Fitting a helical minibinder to an NlpC/P60 domain

A protein surface that mixes nonpolar side chains with acidic and basic ones poses a chemical problem: a binder has to cover the greasy parts without burying charges that lack a partner. The site studied here, on an NlpC/P60 domain-containing protein from a marine sediment metagenome, was such a surface, and a 66-residue minibinder met it with two helices. All structures, and all gains, losses and neutral effects, were computational estimates rather than measurements.

Target sequence: MISLRSIALHLWEKELGTPYRWGGDDPIGGFDCSGLVIEHLKSVGVLPAQGDWTADGLAKRFQGREVTKLKPGCLLFWFRGSKIGHVEIVWHVVGERVLTIGAAGGGSRTQTEADAERQNAYIKVRPARPEWVKAVDPFISS

Starting binder: MSEMEKAFIELLLLVEEGLEALDKNSDKFSEEEKDKIFKILAEIAEEITDNNAHYLKRVRLWQKRQ

Each variant carried mutations in the binder and was compared with the parent sequence, meaning the best design up to that point.

1. The first variant combined E to Q at position 20, D to F at position 35 and E to Q at position 46. Binder E20 had touched target H92, D35 had formed a salt bridge with target R97, and E46 had rested against target R126. The substitutions reduced predicted affinity. The binder shifted and its Q46 also reached target P127, but its F35 could only lie against target R97, so the lost charge pairing may have contributed.

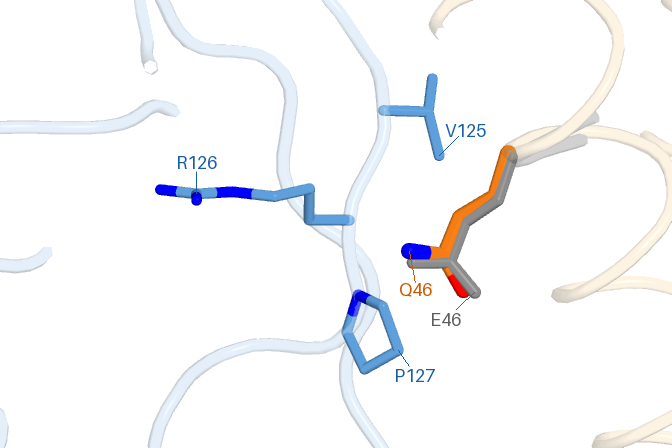
E to Q at position 46 near target V125, R126 and P127, with the old side chain gray, the new one orange and target residues blue. Here and below, any dashes link polar atoms that lie close in one sampled model; the discussion ignores those that don't recur across predictions.

2. Next came L to F at position 19 and Q to G at position 63. Binder L19, in the first helix, had sat against target strand residues H92 and L99, while binder Q63 had no lasting contact. The computed effect was strongly unfavorable for binding. No reliable complex emerged; perhaps the ring was too bulky, or glycine weakened the second helix.

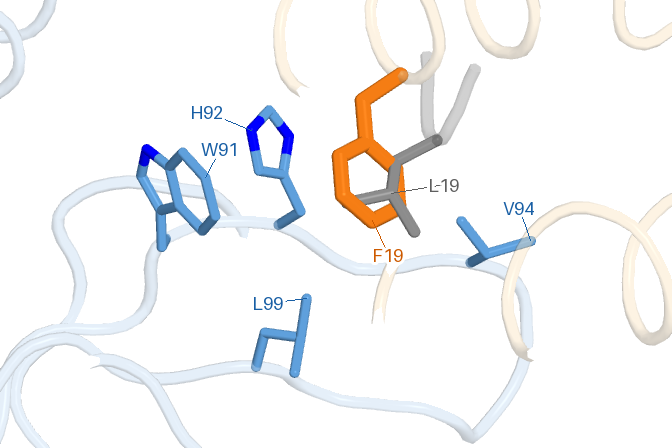
L to F at position 19 near target W91, H92, V94 and L99.

3. This variant carried L to Y at position 12, L to H at position 13 and L to E at position 61. Binder L12 had grazed target L16, binder L13 had no steady partner, and binder L61 had brushed target P19 and I28. The predicted hold tightened, and this became the parent sequence. In a shifted pose, binder Y12 settled against target L16, and binder R60 met target P19 and paired with target E113. These gains apparently outweighed placing binder E61 near the like-charged target E117.

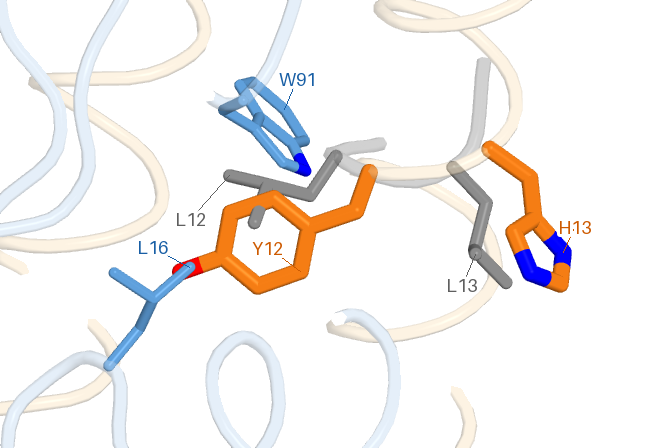
L to Y at position 12 and L to H at position 13, with target L16 and W91.

4. Y to H at position 12 was paired with R to M at position 60. The tyrosine had covered target L16, and the arginine had engaged target P19 and E113. Compared with the parent sequence, the pair produced much looser modelled binding. Binder H12 only skimmed target L16, and binder M60 hardly reached target E113, suggesting that the lost packing, the lost salt bridge or both mattered.

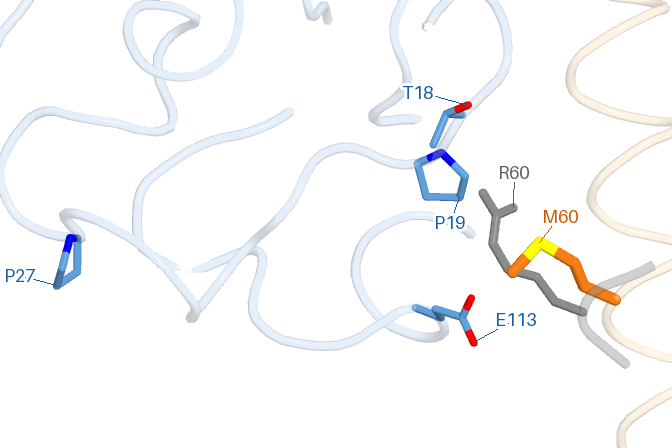
R to M at position 60 near target T18, P19, P27 and E113.

5. L to F at position 19 came with R to V at position 60. The leucine had contacted target H92, V94 and L99, and the arginine target P19 and E113. The mutations made for a much worse predicted binder. With no dependable pose, contacts could not explain the result.

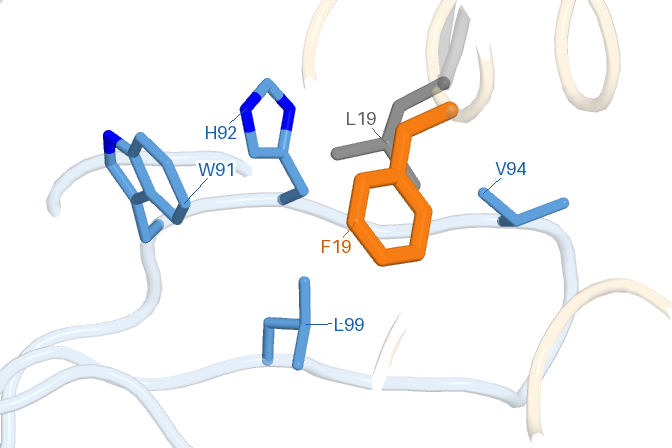
L to F at position 19 beside target W91, H92, V94 and L99.

6. The mutations were D to G at position 23, K to Q at position 34 and N to G at position 52. Binder D23 had touched target V94, K34 had lain near target R97, and N52 had hydrogen-bonded to the backbone of target L16. The substitutions sharply reduced expected affinity. The binder could not be placed with confidence, possibly because a flexible glycine in each helix undermined its shape.

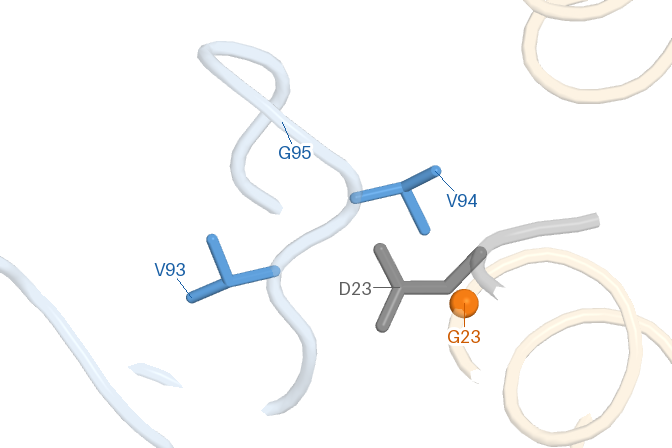
D to G at position 23 near target V93, V94 and G95.

7. E to N at position 20 accompanied F to W at position 38. Binder E20 had touched target H92, and F38, in the second helix, had covered target V94, R97, V98 and L99. The computed effect was about neutral, and the parent sequence stayed. Tryptophan kept those contacts and added target P127, while asparagine nearly lost target H92. Position 38 seemed to have room for a larger ring.

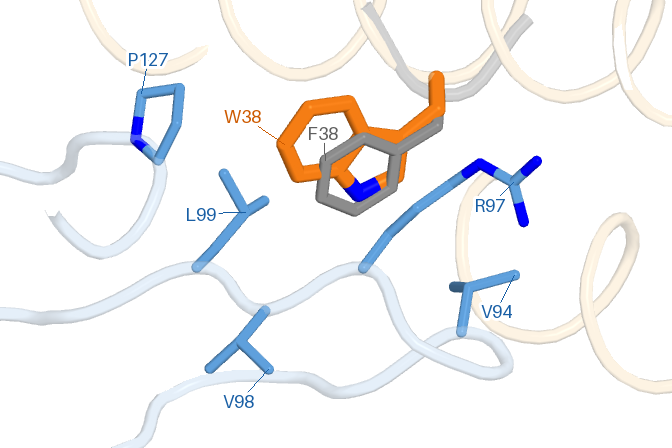
F to W at position 38 near target V94, R97, V98, L99 and P127.

8. This variant joined I to L at position 9 with N to K at position 52. Binder I9 had lacked a steady contact, and N52 had bonded to the backbone of target L16. The modelled hold was tighter, and both mutations were carried forward. Binder L9 met target E13, while binder K52 lay against target L16 and hydrogen-bonded to the backbone of target K14 and L16. Lysine's reach and amino group plausibly suited those carbonyls, although neither mutation was tested alone.

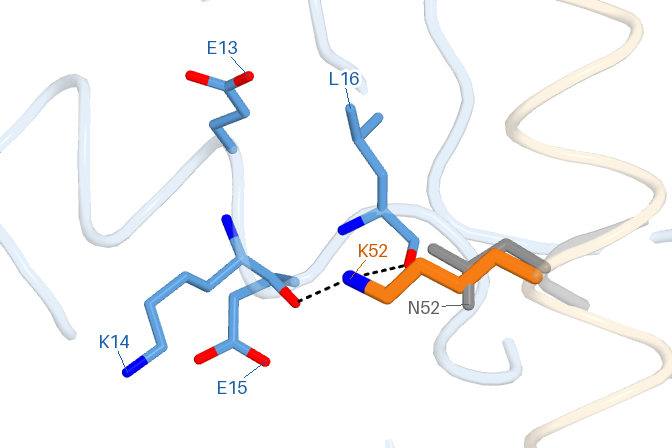
N to K at position 52 near target E13, K14, E15 and L16.

9. Next were L to E at position 19, E to A at position 31 and A to L at position 53. Binder L19 had contacted target H92, V94 and L99; binder E31 had made a salt bridge and a backbone hydrogen bond with target R97; binder A53 had touched target G17 and Y122. Predicted binding was far looser than for the parent sequence. No trustworthy pose resulted, though pressing a charge against nonpolar residues was a likely cost.

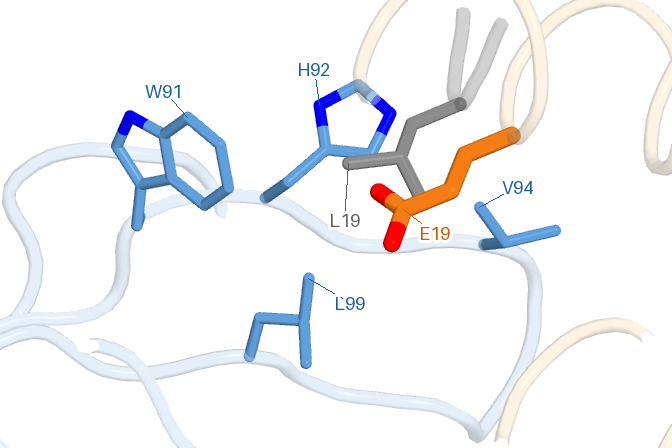
L to E at position 19 near target W91, H92, V94 and L99.

10. Y to L at position 12 was combined with E to K at position 16. Binder Y12 had touched target E13, L16 and W91. Binder E16 had lain on target W91 and H92, hydrogen-bonding to the former, close to the like-charged target E13. The pair made for an essentially unchanged predicted binder and was not kept. Binder K16 formed a salt bridge with target E13, but binder L12 retained only target L16, so gain and loss may have cancelled.

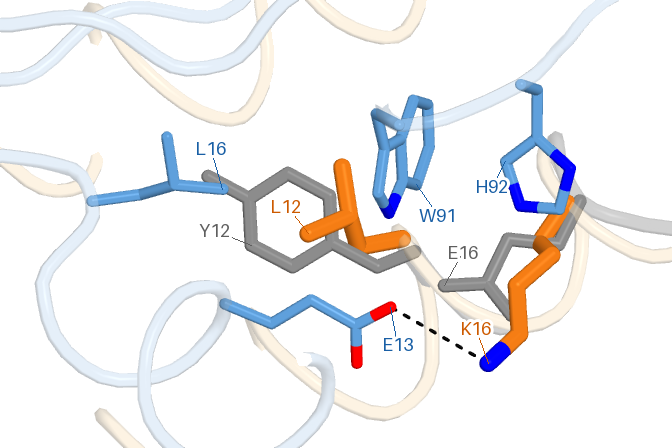
E to K at position 16 and Y to L at position 12, with target E13, L16, W91 and H92.

11. L to H at position 19 came with A to Q at position 53. The leucine had rested on target H92, V94 and L99, and the alanine on target G17 and Y122. The substitutions lowered computed affinity. Glutamine kept alanine's partners, but histidine missed target L99, and binder V15 and E16 lost interactions with target W91. A polar ring probably fitted this patch less well than leucine.

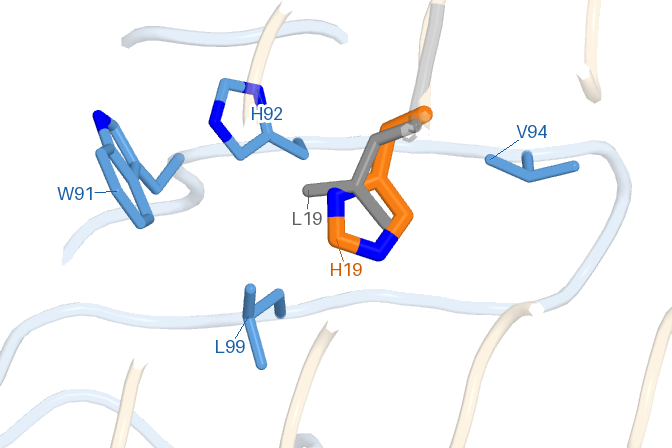
L to H at position 19 near target W91, H92, V94 and L99.

12. The mutations were D to N at position 23 and A to Y at position 53. Binder D23 had touched target V94 and bonded to the backbone of target G95, while binder A53 had met target G17 and Y122. The predicted effect was roughly neutral, and neither was retained. Both new residues kept the old contacts, suggesting that position 23 did not need a charge and position 53 tolerated bulk.

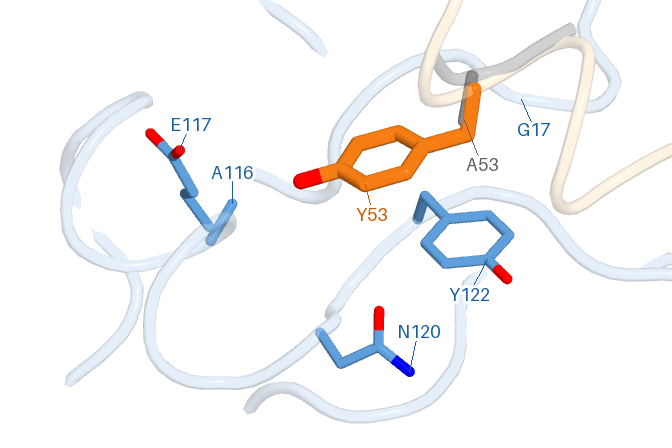
A to Y at position 53 near target G17, A116, E117, N120 and Y122.

13. E to K at position 16 was paired with E to D at position 20. Binder E16 had contacted target W91 and H92 near target E13, and binder E20 had leaned on target H92. The predicted hold grew tighter, giving a new parent sequence. Binder K16 replaced repulsion from target E13 with a salt bridge, and binder D20 hydrogen-bonded to target H92. The contrast with variant 10 could have reflected this bond, the retained binder Y12, or both.

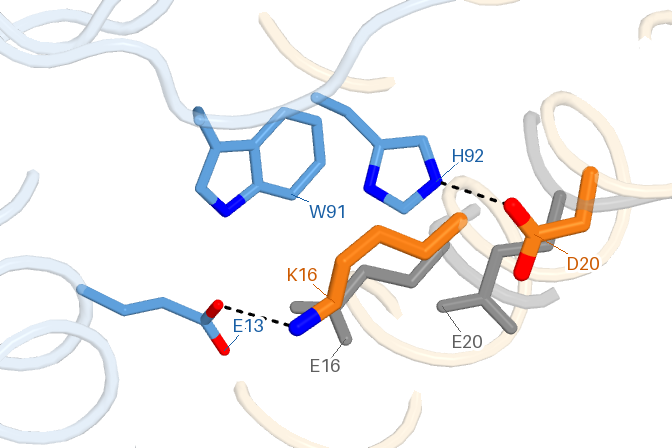
E to K at position 16 and E to D at position 20, with target E13, W91 and H92.

14. D to E at position 50 accompanied K to R at position 57. Binder D50 had hydrogen-bonded to target Y122, and K57 had touched target E117. Modelled binding was about equivalent to that of the parent sequence, which stayed. Glutamate only brushed target Y122, and arginine kept target E117. Both charges were preserved, and the lost bond seemingly mattered little.

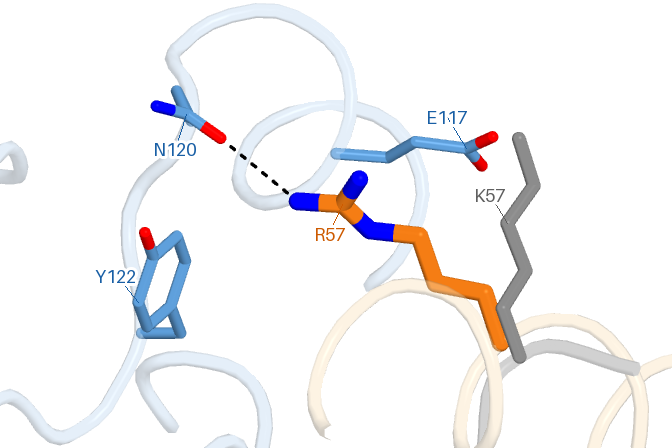
K to R at position 57 near target E117, N120 and Y122.

15. This variant carried K to Q at position 16, D to T at position 23 and F to D at position 38. Binder K16 had paired with target E13, D23 had engaged target V94 and G95, and binder F38 had spanned target V94, R97, V98, L99 and P127. The set made for a far worse predicted binder. Binder D38 gained a salt bridge with target R97 but lost the ring's other partners, while the pairing with target E13 and the bond to target G95 vanished. The new bridge apparently could not repay those losses.

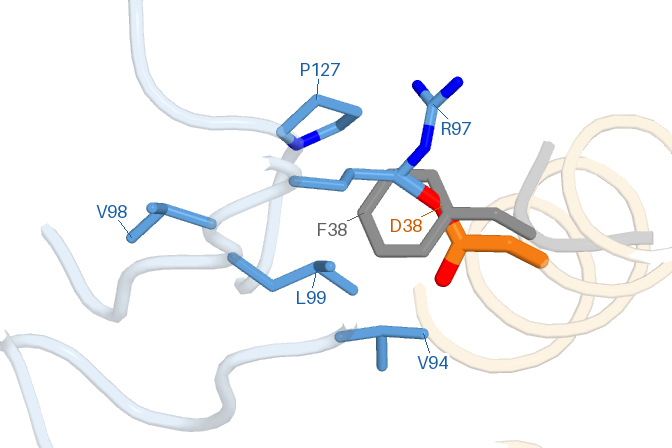
F to D at position 38 near target V94, R97, V98, L99 and P127.

16. L to Y at position 19 was combined with F to W at position 38, where both old residues had touched target V94 and L99, among others. The substitutions greatly reduced predicted affinity. Tyrosine kept leucine's partners, but tryptophan missed target V98 and P127, and binder Y12, V15 and L22 lost contacts. Since variant 7 had tolerated tryptophan, the tyrosine may have wedged the first helix away, alone or by crowding the other ring.

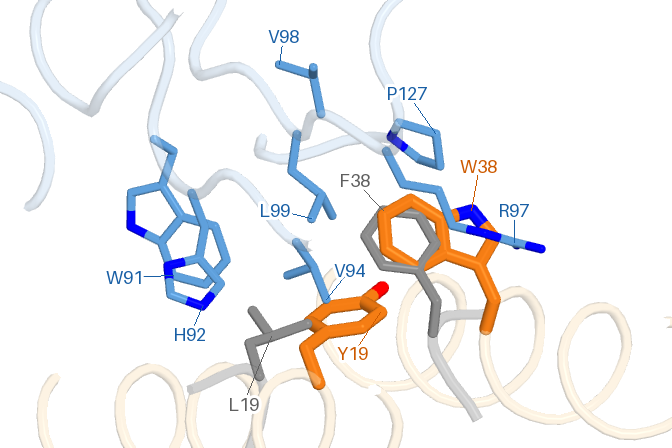
F to W at position 38 and L to Y at position 19, with target H92, V94, R97, V98, L99 and P127.

17. Y to R at position 12 came with F to T at position 38. The tyrosine had touched target E13, L16 and W91, and the phenylalanine the patch around target V94 and L99. The computed effect was unfavorable for binding. Binder R12 paired with target E13 and kept tyrosine's other partners, but binder T38 reached only target R97. Lost nonpolar coverage was the likeliest cause.

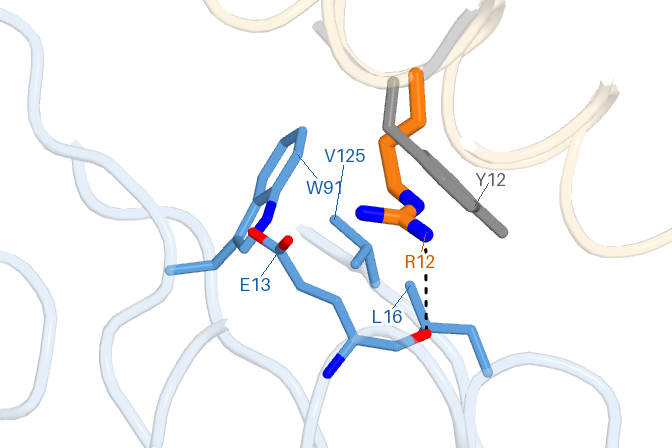
Y to R at position 12 near target E13, L16, W91 and V125.

Variant 13 was the best design, with a confidently modelled interface and far better predicted binding than the start. It had accumulated L9, Y12, H13, K16, D20, K52 and E61.

Final binder: MSEMEKAFLELYHLVKEGLDALDKNSDKFSEEEKDKIFKILAEIAEEITDNKAHYLKRVREWQKRQ

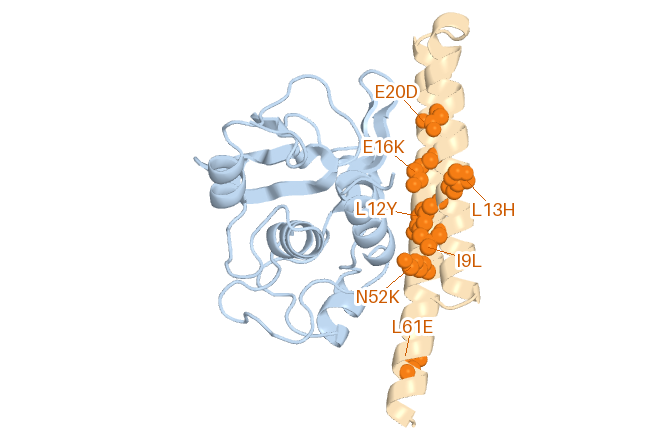
The final complex, with the target pale blue, the binder pale orange and side chains that differ from the start as orange spheres.

The predictions favored a nonpolar center over target V94 and L99, made of leucine at binder position 19 and an aromatic ring at 38. Around it, they favored tyrosine at 12 against target L16 and W91, lysine at 16 opposite target E13, and aspartate at 20 bonding to target H92. Along the second helix, they favored acids at 31 and 35 beside target R97, lysine at 52 reaching the target backbone, and arginine at 60 near target E113 and E117. Because mutations always came in groups, each preference remained an inference. The predictions argued against aromatic or polar replacements at 19, small polar or acidic residues at 38, glycine within the helices, and giving up central packing for a salt bridge.